Engineer: The target is the LmrA/YxaF-like C-terminal domain-containing protein, a transcriptional regulator from an unclassified Streptomyces, possibly just one domain of it: MAAAEAFARWRSLVHDKLRSSGISESYAHDLAHTVISAIEGAELAAQVFRSKEPLEIAGKRLARLITLHQ

The starting binder is a nanobody, numbered sequentially along its chain: QVQLVESGGGLAKPGGSLRLSCVATGTIFIILVMGWYRQAPGKDRELVAEITSGGRTNYADSVKGRFTISRDDAKNAVYLQMSDLKSEDTAVYYCNIDALLLGDGPVEGADYWGQGTRVTVSS

The predicted pose of the binder on its target:
């Protein structure tokens, strides 16, 4: 199924980037899932409400979360 | 599109100082690591210094104690304070950021490189 494969690929790219930035495997796995899930929801909200605000909020909160594991 | 603009390079004498600056502009979702690399003629590009969003730093042995990296997240900027410059520091210095961006899918990772700023240290 192309949608599931695309989702897994995007998550894998995020995972690899987090690992290369110095985050341990155990945290990188969970963070990659969290990043992709939060962005999917924020993208839907941005489209529905015609506003960038959901994506901006998600970015700020995800950046702080990632900082805790660096 | 993300662009990196470096500044602060130039000519210095041994023992002198320079401060390099790099500002990232464009749509950037999360900057994970910012850093400086250098490449001298005939040599491979090498890491000089890097700093994570959490503030952890890493320096090449050849510059420890002489160079200091810092970042200003409000400006998406990274700086390299170079002190006690030596002729072997002569190189083109490149700014690098390792980031997450919003692409056609929900997010993608990207490396961005500046065009380079030349530092020449000669007596």

What does the site look like?

Analyst: It is mostly helical. Target residues such as Trp10, Val14, Ile39, Leu55 and Ile66 offer hydrophobic surface, alongside charged Lys17 and Glu43 and polar Gln70 in a loop. Every structure and binding verdict here comes from computation, with nothing measured. Each variant is compared with the baseline, the best design up to that point.

Engineer: What does S53P do in CDR2?

Analyst: It is predicted to be harmless, with no real gain, so the baseline stays. Ser53 hydrogen-bonds to the target's Thr67 and Gln70. Proline has neither a hydroxyl nor a backbone NH, and it rests against target Trp10 and Ile39 in a different pose, so this says little about the original contacts.

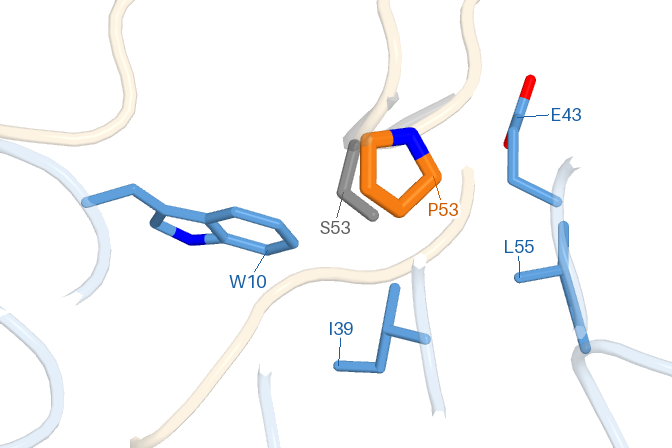
S53P near target Trp10 and Ile39, with the old binder overlaid on the new pose, the old side chain gray, the new one orange and target residues blue. In every panel, a dashed line is a polar contact in that particular model; the text counts only contacts that most of the models share.

Engineer: And T52D, next door?

Analyst: The predicted effect is negative. Thr52 lies against the target's Gln70, whereas the aspartate variant cannot be placed reliably. A charge may be costly to shield from water there.

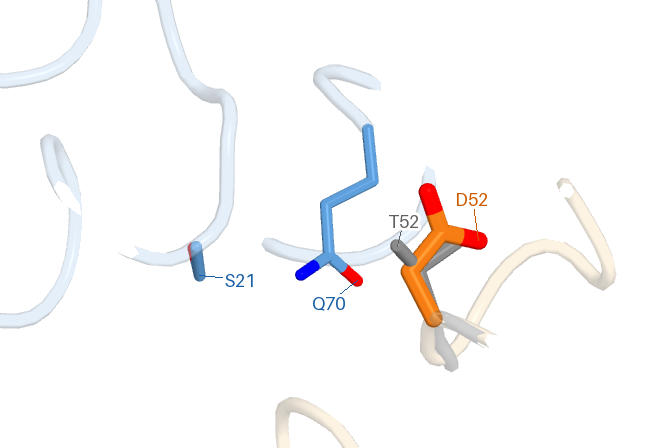
T52D overlaid on the baseline pose, with target Ser21 and Gln70.

Engineer: How about L100K+P106G in CDR3?

Analyst: That is predicted to weaken binding. Leu100 leans on target Lys17 and Pro106 on target Trp10, but the variant has no dependable pose. Lysine could repel Lys17, and glycine could loosen the loop; the pair doesn't separate these possibilities.

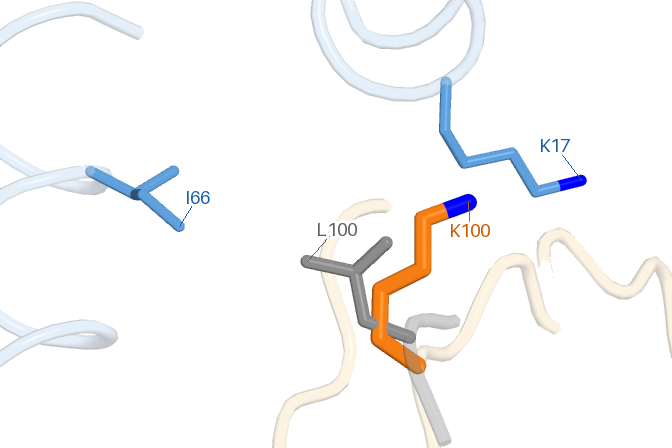
L100K overlaid on the baseline pose, with target Lys17 and Ile66.

Engineer: What about F29Y+R56H?

Analyst: Together they are predicted to be harmful. In CDR1, Phe29 contacts the target's Ile39, Ala58, Gly59 and Leu62, while Arg56 in CDR2 hydrogen-bonds to the backbone of target Gln70. The variant's placement is uncertain. A hydroxyl may suit that nonpolar patch poorly, or histidine may be too short to replace arginine.

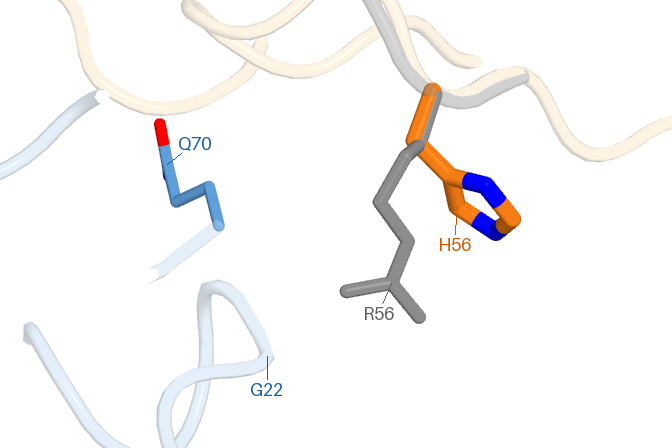
R56H overlaid on the baseline pose, with target Gly22 and Gln70.

Engineer: What happens with L32F in CDR1?

Analyst: Binding is predicted to weaken. Leu32 nestles among target Lys17, Ser21 and Ile66, and its backbone hydrogen-bonds to Gln70. Phenylalanine is also hydrophobic but yields no trustworthy pose, suggesting that shape matters here.

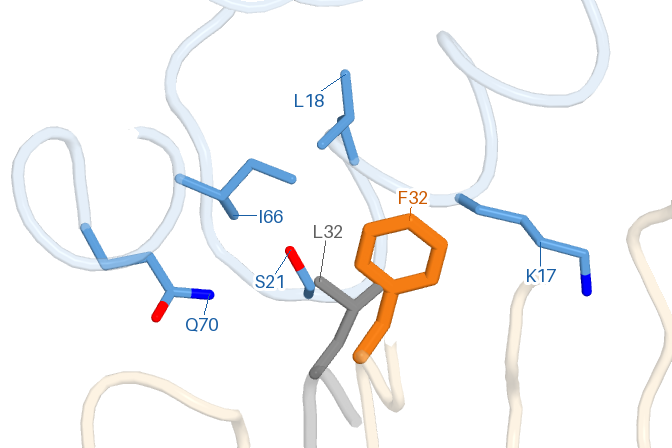
L32F with target Lys17, Leu18, Ser21, Ile66 and Gln70.

Engineer: And G105S+V107L in CDR3?

Analyst: Their predicted effect is negative. Gly105 grazes target Trp10 and Glu43, and Val107 sits on target Val14. The variant finds no convincing placement. Serine might restrict a backbone turn, or leucine might fit less well than valine.

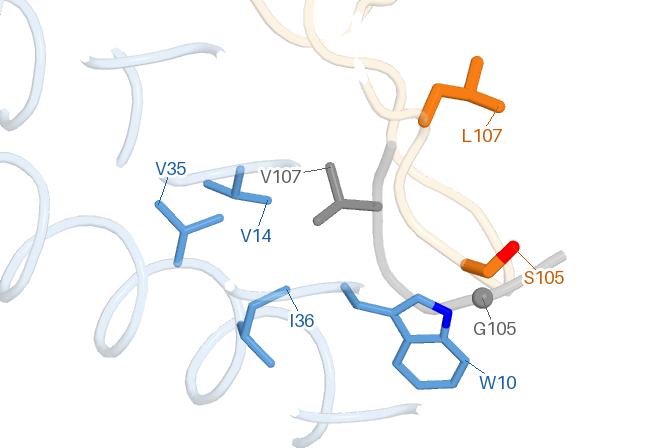
G105S+V107L overlaid on the baseline pose, with target Trp10, Val14, Val35 and Ile36.

Engineer: What does L32H give?

Analyst: It is predicted to be harmful. Leucine's contacts with target Lys17, Ser21 and Ile66 again give way to an uncertain pose. Since a polar ring and a nonpolar one both fare poorly, the spot probably prefers an aliphatic side chain to a flat ring.

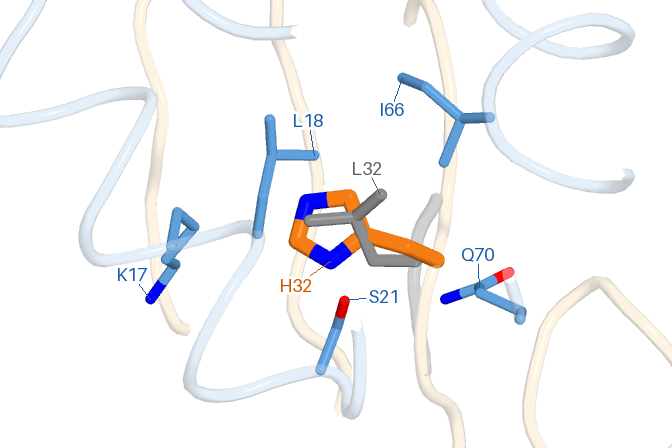
L32H overlaid on the baseline pose, with target Lys17, Leu18, Ser21, Ile66 and Gln70.

Engineer: How does I28L in CDR1 fare?

Analyst: It is predicted to strengthen binding greatly, and it becomes the baseline. Ile28 has no consistent contact, but Leu28 settles against target Leu55 and Glu56, and the binder's Ile30 gains contact with target Gly59. Leucine branches farther from the backbone than isoleucine, which plausibly lets the same bulk reach this helix.

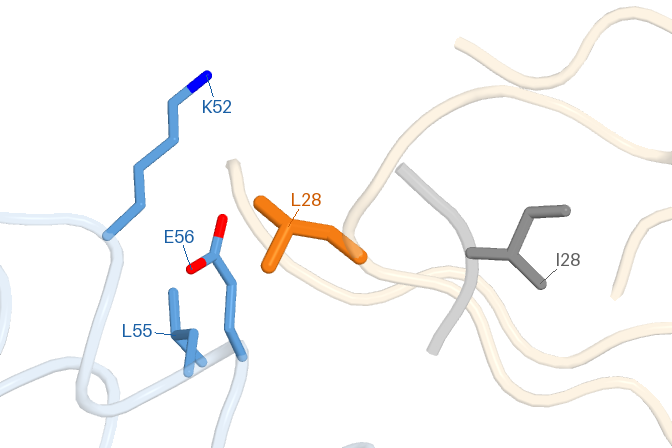
I28L with target Lys52, Leu55 and Glu56, the old binder overlaid on the new pose.

Engineer: What about G103Y+G105T in CDR3?

Analyst: The predicted effect is negative. Both glycines skim target Glu43, and Gly103 also brushes Leu55. Tyr103 finds no lasting contact, while Thr105 meets target Glu40 and hydrogen-bonds to Glu43. However, the binder's Asp104 now lies close to Glu43, and repulsion between those acids may outweigh the new bonds.

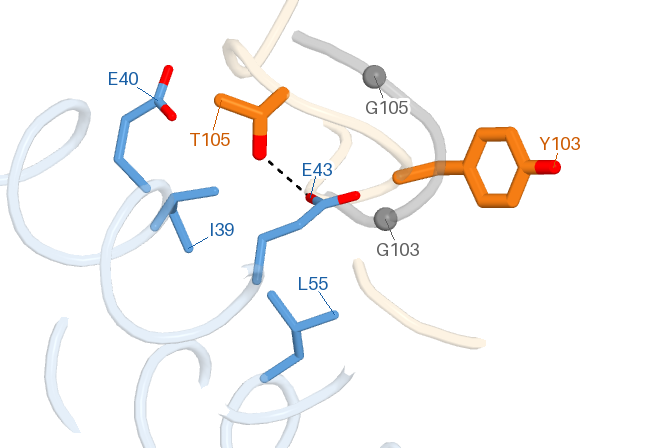
G103Y+G105T with target Ile39, Glu40, Glu43 and Leu55.

Engineer: And V107T?

Analyst: This mutation is predicted to weaken binding. In the baseline, Val107 contacts target Val14, Ile36 and Ile39. Thr107 loses them, although the binder's Leu100 picks up Val14. Threonine has nearly valine's shape with a hydroxyl replacing a methyl, so the patch appears to need a nonpolar partner.

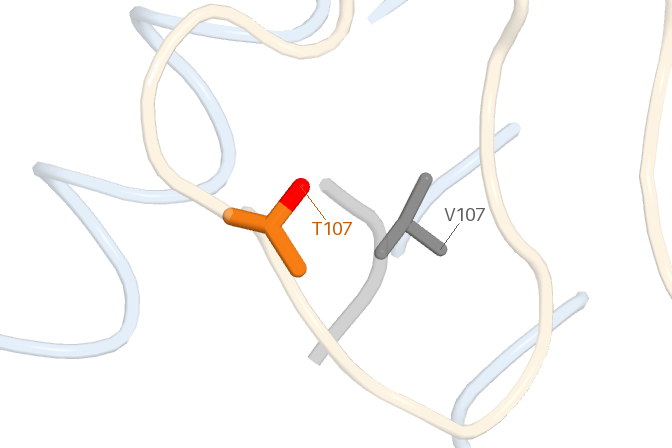
V107T with the old binder overlaid on the new pose and no target residue close enough to draw.

Engineer: What does A110S do in CDR3?

Analyst: It is predicted to be very harmful. Alanine and serine both make only glancing contact with target Lys17, so the contacts don't explain the drop.

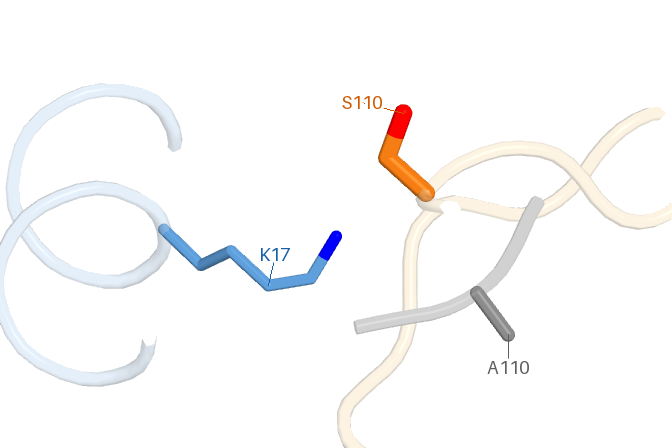
A110S with target Lys17.

Engineer: How about V33K+P106R, in CDR1 and CDR3?

Analyst: The pair is predicted to be helpful and is carried forward. Val33 rests on target Ser21, whereas Lys33 just reaches Ser20. Arg106 takes over proline's contact with target Trp10, a ring well suited to arginine's flat, charged tip. Elsewhere, the binder's Val107 gains target Val35 and its Asp111 forms a salt bridge with target Lys17, while Ser53 loses a hydrogen bond to target Gln70. CDR3 may be seating better, but neither mutation can be credited alone.

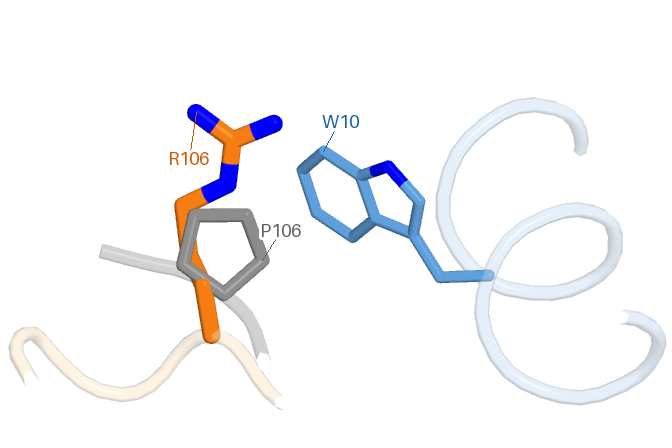
P106R with target Trp10.

Engineer: What happens with A99L in CDR3?

Analyst: The predicted effect is strongly negative. Either residue only brushes target Lys17, and the changes lie elsewhere. The binder's Leu28 loses target Leu55 and Glu56, and Ile30 loses Gly59, while Phe29 gains target Ile39 and Gly59 and Leu102 gains Leu55. The added bulk may shift the loops, displacing contacts worth more than their replacements.

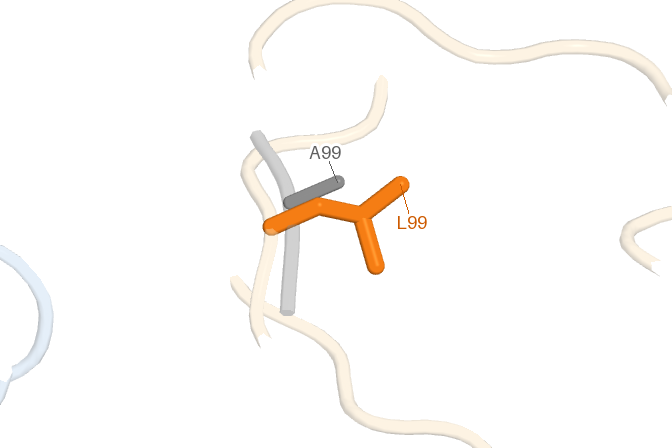
A99L, with no target residue close enough to draw.

Engineer: And V107I?

Analyst: Binding is predicted to weaken sharply. Ile107 keeps valine's contacts with target Val14, Val35 and Ile39 and adds Ile36, but the binder's Ile30 loses target Ile66. The extra carbon may nudge the nanobody out of position. Taken with the threonine and leucine variants, this suggests the spot needs valine's size as well as its nonpolar character.

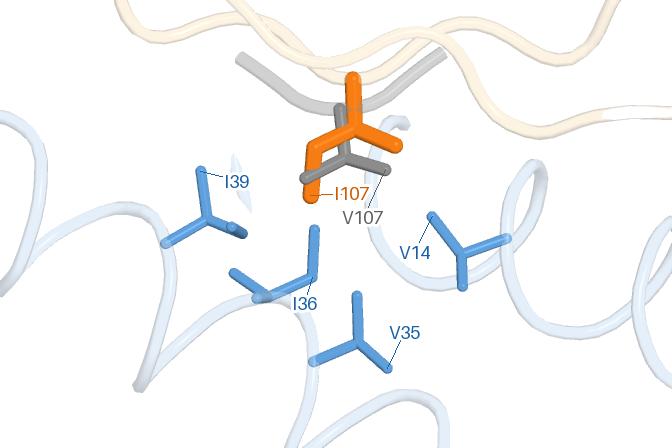
V107I with target Val14, Val35, Ile36 and Ile39.

Engineer: What does I30E do in CDR1?

Analyst: It is predicted to be severely harmful. Ile30 covers target Gly59, Ala63 and Ile66; glutamate keeps only Ala63 and hydrogen-bonds to Thr67. The binder's Phe29 moves onto target Gly59, Leu62 and Ala63, but Leu28 loses its contacts and Leu32 loses target Ile66. A charge on this hydrophobic face seems to unsettle the whole loop.

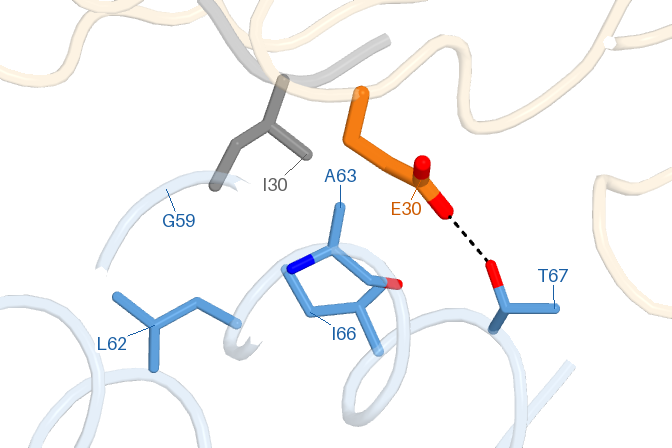
I30E with target Gly59, Leu62, Ala63, Ile66 and Thr67.

Engineer: How does G109P in CDR3 fare?

Analyst: The predicted effect is positive, making this the baseline. Gly109 hardly reaches target Lys17, but proline's ring lies against Leu13, Val14 and Lys17. The binder's Leu32 gains target Leu18, Val107 gains Ile36, and the Ala110 backbone hydrogen-bonds to Lys17. Proline probably both adds nonpolar surface and holds the loop in a suitable shape.

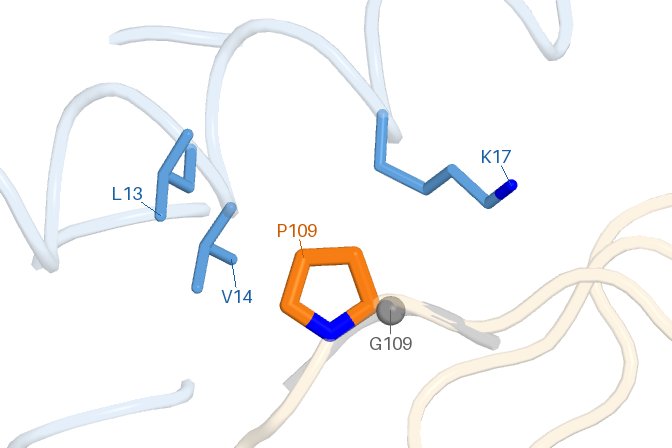
G109P with target Leu13, Val14 and Lys17.

Engineer: What about S53Y+G105Y?

Analyst: They are predicted to weaken binding substantially. Tyr53 contacts target Ala63 and Thr67 but lacks serine's backbone hydrogen bond to Gln70. Gly105 skims target Ile39, Glu40, Glu43 and Leu55, whereas Tyr105 reaches Gln47 and hydrogen-bonds to it. Meanwhile, the binder's Ile30 loses target Ile66 and Val107 loses Ile36. Either ring, or both, may prop the interface open.

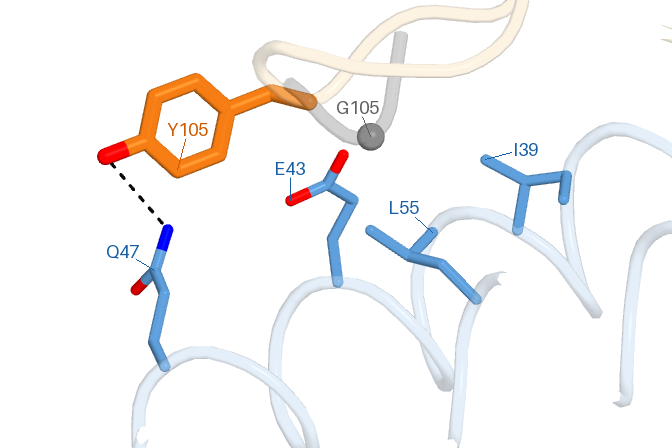
G105Y with target Ile39, Glu43, Gln47 and Leu55.

Engineer: Which design comes out best overall?

Analyst: The one carrying I28L+V33K+P106R+G109P. It has a confidently modelled interface and is predicted to bind far more strongly than the start.

Its sequence is: QVQLVESGGGLAKPGGSLRLSCVATGTLFIILKMGWYRQAPGKDRELVAEITSGGRTNYADSVKGRFTISRDDAKNAVYLQMSDLKSEDTAVYYCNIDALLLGDGRVEPADYWGQGTRVTVSS

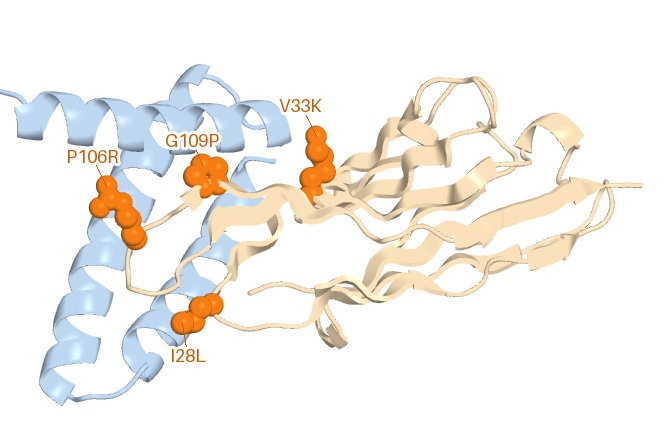
The final complex, with the target pale blue, the binder pale orange and the mutated side chains as orange spheres.

Engineer: So what does this target want from a binder?

Analyst: The predictions favor closely fitted aliphatic side chains on its helices. In CDR1, that means Leu28 on target Leu55 and Glu56, Ile30 along the face from Gly59 to Ile66, and Leu32 among Lys17, Leu18, Ser21 and Ile66. In CDR3, it means Val107 against target Val14, Val35, Ile36 and Ile39, with Pro109 on Leu13, Val14 and Lys17.

Polar contacts complete the modelled interface. The binder's Asp98 and Asp111 form salt bridges with target Lys17, and CDR2 hydrogen-bonds to target Gln70. Arg106 lies on target Trp10 and Lys33 bonds to the backbone of target Ser20, though those mutations are supported only as a pair.

On the binder, the predictions disfavor acids at 30 and 52, rings at 32, a larger or more polar residue at 107, leucine at 99 and serine at 110. Every variant replacing Gly105 also fares worse, though always with another mutation present. Above all, they favor new contacts that leave the existing hydrophobic fit intact.